The target is an EF-hand domain-containing protein from Pseudomonadota, or possibly one domain of it: MYSKVDLAMDLERTLARGFDVFRISKVVFDIYQDHGLEITASMDQVLLTLMAMEEGKEFELTESEFLALISKVKAM

The starting binder is a 117-residue nanobody: EVQLVESGGGLVQPGRSLTLSCAASGSISGFVFNGWYRQAPGKQRELVAAIILDITRYADSVKGRFTISRDNAKNSIYLQMNSLRPEDTALYYCARLRLRGGVNYYWGQGTQVTVSS

The two are predicted to dock like this:
Amino acid sequence: MYSKVDLAMDLERTLARGFDVFRISKVVFDIYQDHGLEITASMDQVLLTLMAMEEGKEFELTESEFLALISKVKAM
Amino acid sequence: EVQLVESGGGLVQPGRSLTLSCAASGSISGFVFNGWYRQAPGKQRELVAAIILDITRYADSVKGRFTISRDNAKNSIYLQMNSLRPEDTALYYCARLRLRGGVNYYWGQGTQVTVSS
Repeated sequence: MYSKVDLAMDLERTLARGFDVFRISKVVFDIYQDHGLEITASMDQVLLTLMAMEEGKEFELTESEFLALISKVKAM
Repeated sequence: EVQLVESGGGLVQPGRSLTLSCAASGSISGFVFNGWYRQAPGKQRELVAAIILDITRYADSVKGRFTISRDNAKNSIYLQMNSLRPEDTALYYCARLRLRGGVNYYWGQGTQVTVSS
């Protein structure tokens, strides 16, 4: 079962080589591919927000905002 | 089909306040971005304020003066504009982004804000 803890860990791992919008988007795509049937409504909103970052600069989270989002996922 | 309707614009003196509203008709599930943009004559459209999940953002020129908020029960977002200046004069647009089976942008028709003596 894919949990909020698993999601938080997967997002944290994207930072191992630095903050990168396209790397995060690829990880989000992989999460949907691997766990799509297990994604809750709250997880879905987080993942969609992260995918939207590729659409333009005004949608990009900063690294600090991304870290805060991960903390929110842990608290869900 | 989602329609966005702005209201609350008008002519005000410098230093006064206005509240803009943007109401959505129809379902708003799946929206990931809620924002206010403005465009003055002869200038490029600029982002004024946005809500992404529970993160709020503001253009530097409006920080400390403008506040964006959301009321999910009324399907509405608001822009509280305090200490208005003549340079805030613009057509203000509500915009929302939905990411479901593609990228879908929704825009209102705009509400005019004019700050003048």

The site is mostly helical, with a short loop at target residues 60 to 62. It mixes nonpolar side chains, including Leu48, Met51, Phe59 and Leu61, with acidic Glu55, Glu58 and Glu65 and basic Lys72. All three of the nanobody's binding loops, CDR1 to CDR3, reach it. Numbering runs sequentially along each chain, without an antibody scheme.

Every structure and binding effect here, however believable, is computed rather than measured. Each round mutates the best design so far, called the parent, and only a predicted gain replaces it.

## Round 1

What happens on changing phenylalanine 33 to arginine and leucine 99 to isoleucine? The result is a predicted loss. In the parent, Phe33 of CDR1 rests on target Phe59, and Leu99 of CDR3 on target Met51 and Ala52. The variant cannot be placed reliably, perhaps because a charge replaces ring-to-ring packing.

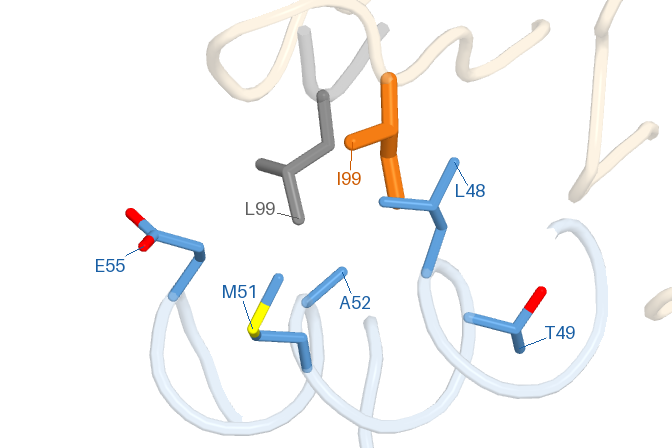
Leucine 99 to isoleucine, with the old side chain gray, the new one orange, and target residues including Met51 and Ala52 blue. Dashes in these pictures mark polar contacts in a single prediction; the text follows the consensus of the predictions, so the two can differ.

## Round 2

How about leucine 99 to methionine with valine 103 to threonine, both in CDR3? This brings a predicted gain and a new parent. Met99 keeps target Met51 and Ala52 and adds Leu48 and Glu55, while Thr103 meets target Glu55 as valine does. Methionine's longer, flexible chain plausibly covers this helix better.

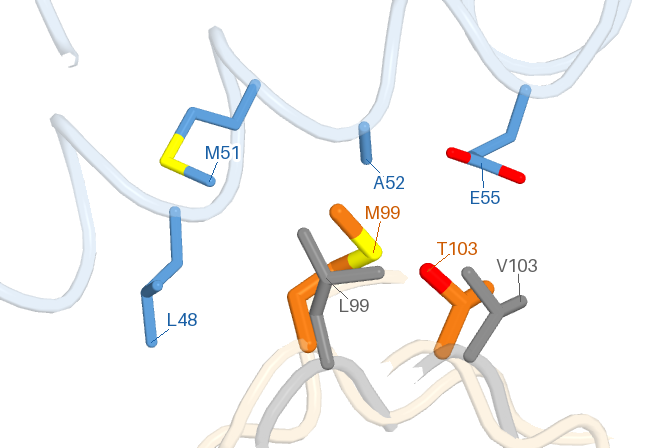
Leucine 99 to methionine and valine 103 to threonine, beside target Leu48, Met51, Ala52 and Glu55.

## Round 3

What of methionine 99 to glutamine and threonine 103 to histidine? A loss is predicted, with no dependable binding geometry. Glutamine has similar reach to methionine, but its amide probably suits nonpolar target Leu48, Met51 and Ala52 less well. Histidine, replacing a partner of target Glu55, may also contribute.

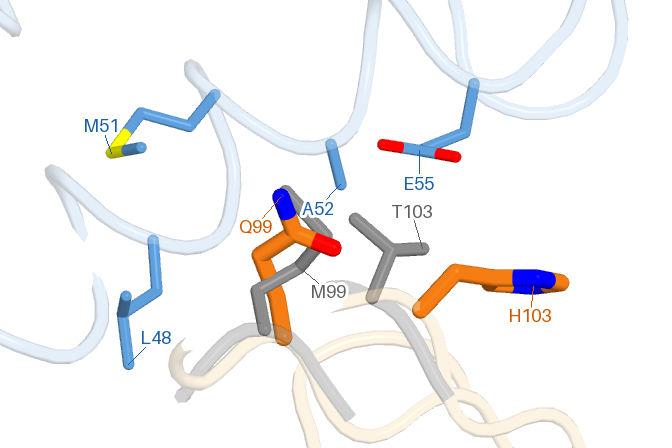
Methionine 99 to glutamine and threonine 103 to histidine, near target Leu48, Met51 and Glu55.

## Round 4

In CDR2, what follows from isoleucine 52 to valine and aspartate 54 to asparagine? A large predicted loss follows, and the placement becomes uncertain. The parent's Ile52 only grazes the target, whereas its Asp54 forms a salt bridge with target Lys72. Removing that charge seems the likelier cause.

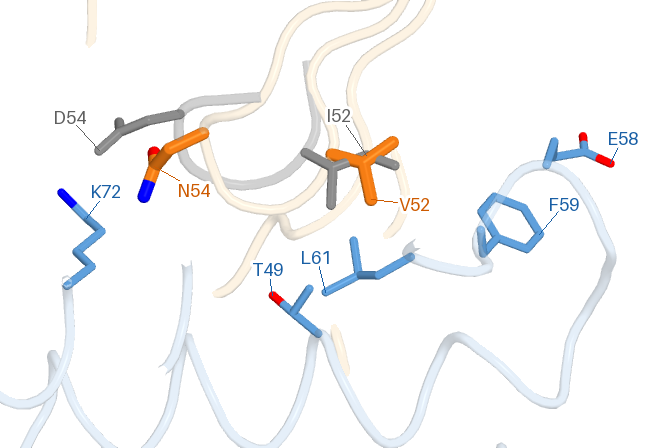
Isoleucine 52 to valine and aspartate 54 to asparagine, overlaid on the parent's pose near target Phe59, Leu61 and Lys72.

## Round 5

Where do valine 32 to leucine and arginine 57 to lysine lead? They lead to a predicted loss. The parent's Val32 lies against target Leu48 and Thr49. Its Arg57 hydrogen-bonds to the target backbone at Glu58 and Glu60 and pairs with Glu65. Without a trustworthy model of the variant, neither mutation can be singled out.

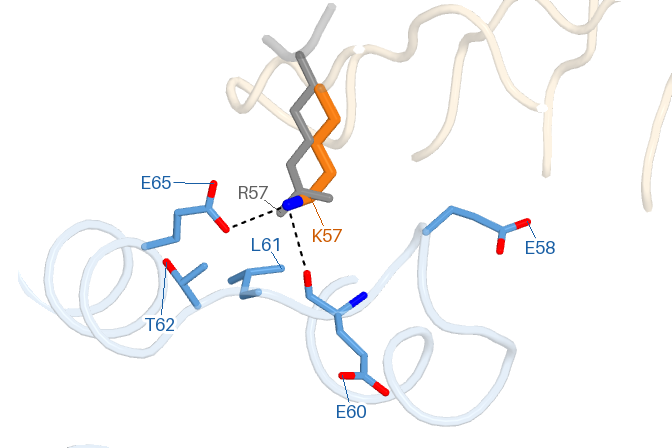
Arginine 57 to lysine, beside target Glu58, Glu60 and Glu65.

## Round 6

How do isoleucine 55 to leucine and threonine 103 to tyrosine fare? The predicted loss is large. The parent's Ile55 fits against target Leu61 and Glu65, and its Thr103 against target Glu55. Altered branching or a bulky ring could spoil these fits, though no reliable complex emerges to show it.

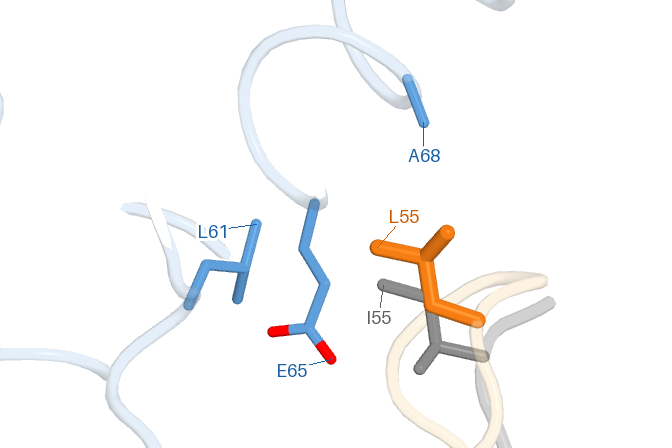
Isoleucine 55 to leucine, near target Leu61, Glu65 and Ala68.

## Round 7

What comes of isoleucine 28 to threonine, phenylalanine 31 to isoleucine and arginine 57 to lysine? Together they give a predicted gain, and all three carry forward. Binder position 28 has no lasting contact either way, and Ile31 preserves a backbone hydrogen bond to target Gln45. Lys57 retains the bonds to target Glu60 and Glu65 but drops the one to Glu58. Target Glu55 now touches binder Leu97 instead of Met99.

These contacts do not clearly explain the gain. Lysine is evidently tolerated here, however, which casts suspicion on binder Leu32 in round 5.

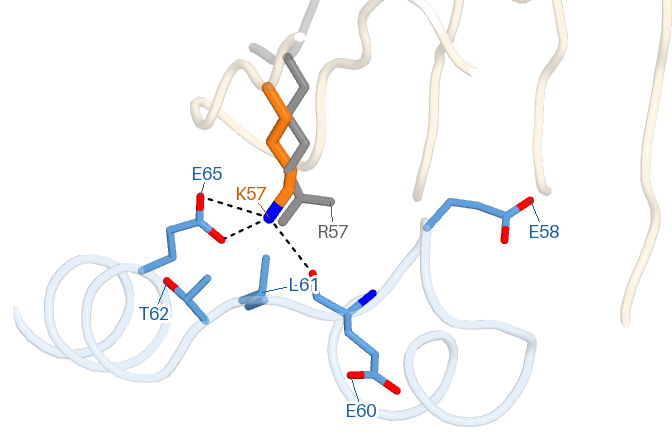
Arginine 57 to lysine, with target Glu58, Glu60 and Glu65.

## Round 8

What about threonine 56 to isoleucine with tyrosine 105 to phenylalanine? Predicted binding is essentially unchanged, so the parent stays. Binder position 56 makes no steady contact before or after. Phe105 still meets target Phe59 but lacks tyrosine's hydrogen bond to target Glu55, and binder Leu97 also loses touch with that glutamate. The hydroxyl therefore looks dispensable.

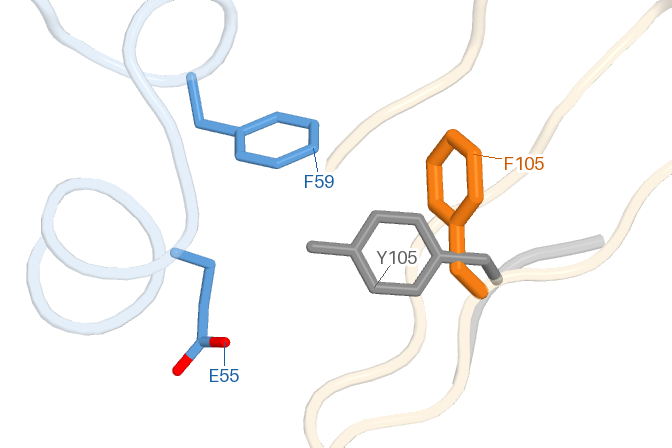
Tyrosine 105 to phenylalanine, beside target Glu55 and Phe59.

## Round 9

How does CDR1 take glycine 30 to leucine and phenylalanine 33 to leucine? A large loss is predicted, with no settled pose. The parent's Gly30 skims target Gln45 and Leu48, and its Phe33 covers target Glu58 and Phe59. Leucine might crowd the first spot or poorly replace a flat ring at the second.

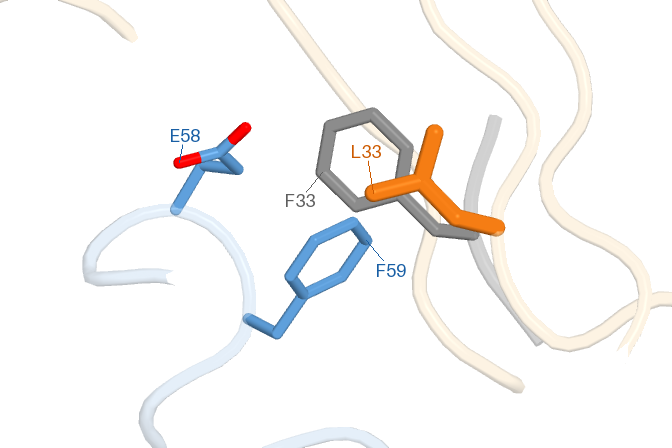
Phenylalanine 33 to leucine, beside target Glu58 and Phe59.

## Round 10

What if CDR2 receives leucine 53 to glycine, aspartate 54 to leucine and isoleucine 55 to glutamine? The answer is a large predicted loss. In the parent, Leu53 touches target Thr49 and Leu69, Asp54 pairs with target Lys72, and Ile55 meets target Glu65. The variant's position is unresolved, plausibly because it gives up both packing and charge.

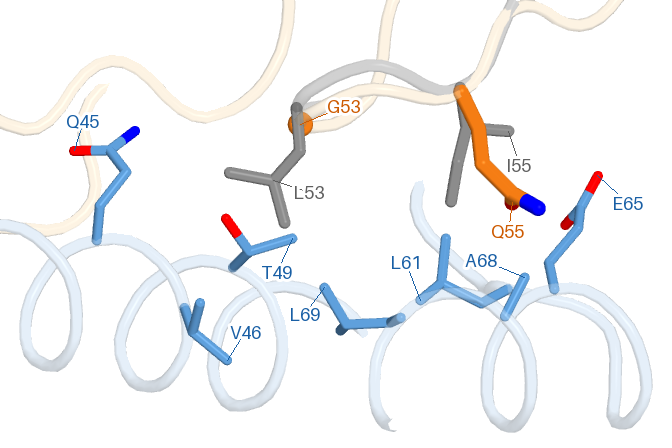
Isoleucine 55 to glutamine and leucine 53 to glycine, overlaid on the parent's pose near target Thr49, Glu65 and Leu69.

## Round 11

And aspartate 54 to serine with leucine 97 to phenylalanine? This too gives a large predicted loss and no convincing complex. Serine cannot form the salt bridge to target Lys72, and phenylalanine may overfill leucine's place against target Glu55 and Phe59. Losing binder Asp54 repeatedly looks costly, though it is always accompanied by other mutations.

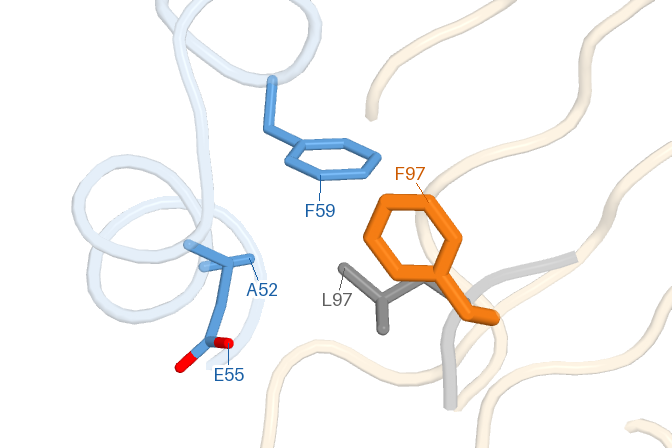
Leucine 97 to phenylalanine, overlaid on the parent's pose near target Ala52, Glu55 and Phe59.

## Round 12

What do two reversions do, threonine 28 to isoleucine and methionine 99 to leucine? They produce a predicted loss. Leu99 touches target Leu48, Met51 and Ala52 just as methionine does, binder position 28 remains unengaged, and binder Gly30 even adds a backbone hydrogen bond to target Gln45. The contacts leave this result unexplained.

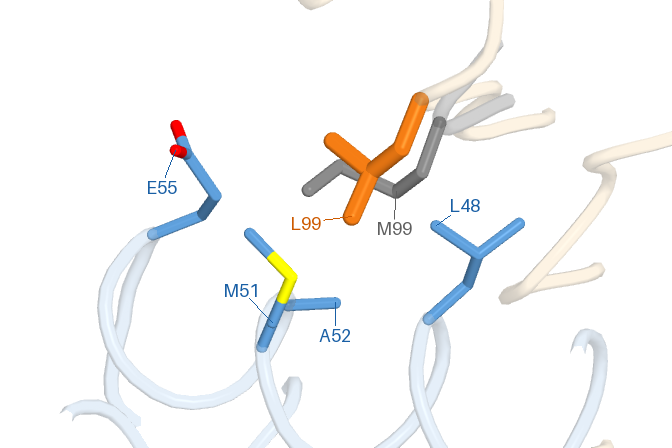
Methionine 99 to leucine, beside target Leu48, Met51 and Ala52.

## Round 13

How do isoleucine 31 to leucine, phenylalanine 33 to leucine and lysine 57 to asparagine combine? They amount to a large predicted loss, with no reliable placement. The variant lacks the ring that covers target Glu58 and Phe59 and the charge that pairs with target Glu65. Either may matter more than binder position 31, whose bond to target Gln45 involves the backbone.

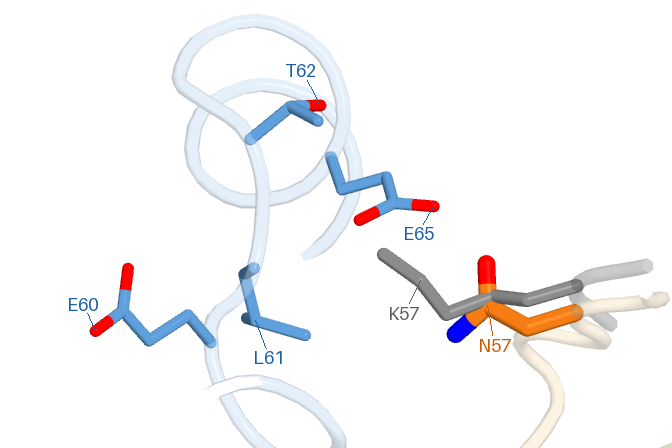
Lysine 57 to asparagine, near target Glu60 and Glu65.

## Round 14

In CDR3, what follows from threonine 103 to valine and tyrosine 105 to leucine? A gain is predicted, and this variant becomes the parent. Val103 stays against target Glu55, and Leu105 against target Phe59. Tyrosine's hydrogen bond to that glutamate disappears, as does binder Leu97's contact with it. Compact nonpolar side chains may fit better here, although no new contact accounts for the gain.

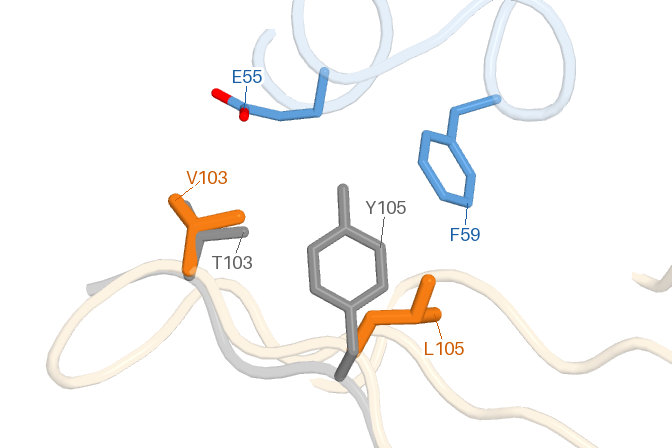
Tyrosine 105 to leucine and threonine 103 to valine, beside target Glu55 and Phe59.

## Round 15

Where do threonine 56 to isoleucine and lysine 57 to histidine leave the design? The prediction is about level, and the parent is kept. Binder position 56 still has no steady partner. His57 trades lysine's bond to the target Glu60 backbone and salt bridge with Glu65 for a hydrogen bond and packing with Glu65, which may compensate.

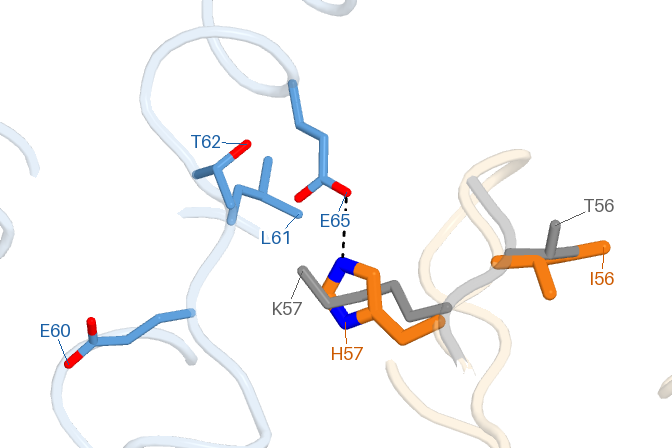
Lysine 57 to histidine and threonine 56 to isoleucine, near target Glu60 and Glu65.

## Round 16

What of phenylalanine 33 to tyrosine with isoleucine 55 to arginine? The loss in predicted binding is large, and the pose is in doubt. One mutation adds a hydroxyl to the ring facing target Glu58 and Phe59. The other puts a long, charged chain where isoleucine meets target Leu61 and Glu65. Either could disrupt close nonpolar packing.

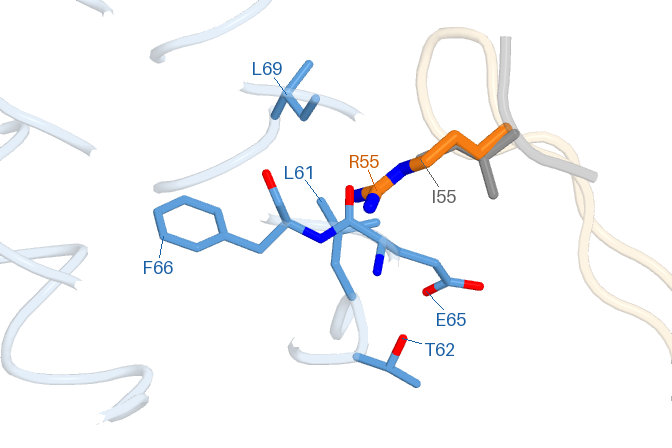
Isoleucine 55 to arginine, overlaid on the parent's pose near target Leu61, Glu65 and Leu69.

## Round 17

How do threonine 28 to isoleucine, methionine 99 to lysine and asparagine 104 to glutamate fare? They incur a large predicted loss. Lys99 keeps target Met51 and Ala52 and forms a salt bridge with Glu55, but leaves Leu48. Binder positions 28 and 104 remain without stable contacts. The new bridge may not repay placing a charge on a nonpolar patch, though the other mutations could contribute.

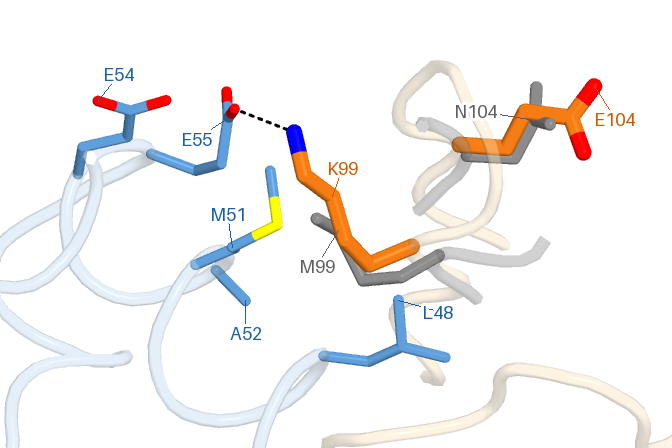
Methionine 99 to lysine and asparagine 104 to glutamate, with target Leu48, Met51, Ala52 and Glu55.

## Round 18

What happens with isoleucine 31 to glycine and leucine 105 to aspartate? A large predicted loss results. Gly31 loses the hydrogen bond to target Gln45 and only brushes that helix, while Asp105 abandons target Phe59. The nanobody shifts: its Val32 leaves target Leu48 and Thr49, and its Phe33 leaves target Glu58. Binder Leu47 now meets target Glu55 and Phe59, and binder Ile52 meets target Thr49. A looser loop and repulsion from the acidic surface are both plausible causes.

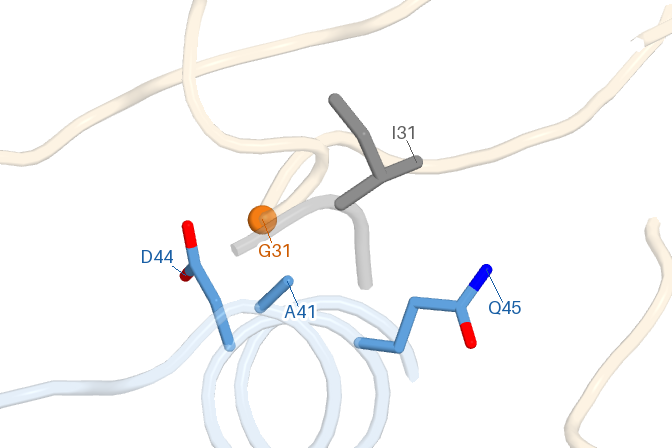
Isoleucine 31 to glycine, with the parent overlaid on the new pose near target Ala41, Asp44 and Gln45.

## What the target wants

The best design comes from round 14: EVQLVESGGGLVQPGRSLTLSCAASGSTSGIVFNGWYRQAPGKQRELVAAIILDITKYADSVKGRFTISRDNAKNSIYLQMNSLRPEDTALYYCARLRMRGGVNLYWGQGTQVTVSS

It shows a large predicted gain over the start and carries five new residues: Thr28, Ile31, Lys57, Met99 and Leu105.

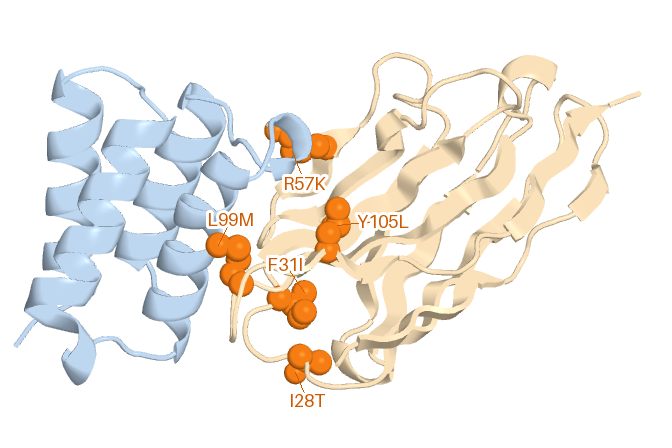
The whole final complex, with the target pale blue, the binder pale orange, and side chains that differ from the start as orange spheres.

The predictions favor nonpolar cover for target Phe59, supplied by binder Phe33, Ile52, Leu97 and Leu105. They also favor a small Val32 and a flexible, uncharged Met99 around target Leu48, with Leu53 and Ile55 against target Leu69 and Leu61, and a compact Val103 beside target Glu55.

Polar partners surround this packing. Binder position 54 appears to need an acid for target Lys72, and position 57 a partner for target Glu65, such as lysine or histidine. In the final model, binder Ile31, Tyr37 and Arg100 also bond with target Gln45, Glu58 and Asp44, respectively.

The predictions argue against replacing binder Phe33, Asp54 or Ile55, putting polar or charged groups at 99, adding a ring at 103, or placing an acid at 105. Since every round combines mutations, each of these single-position preferences remains an inference.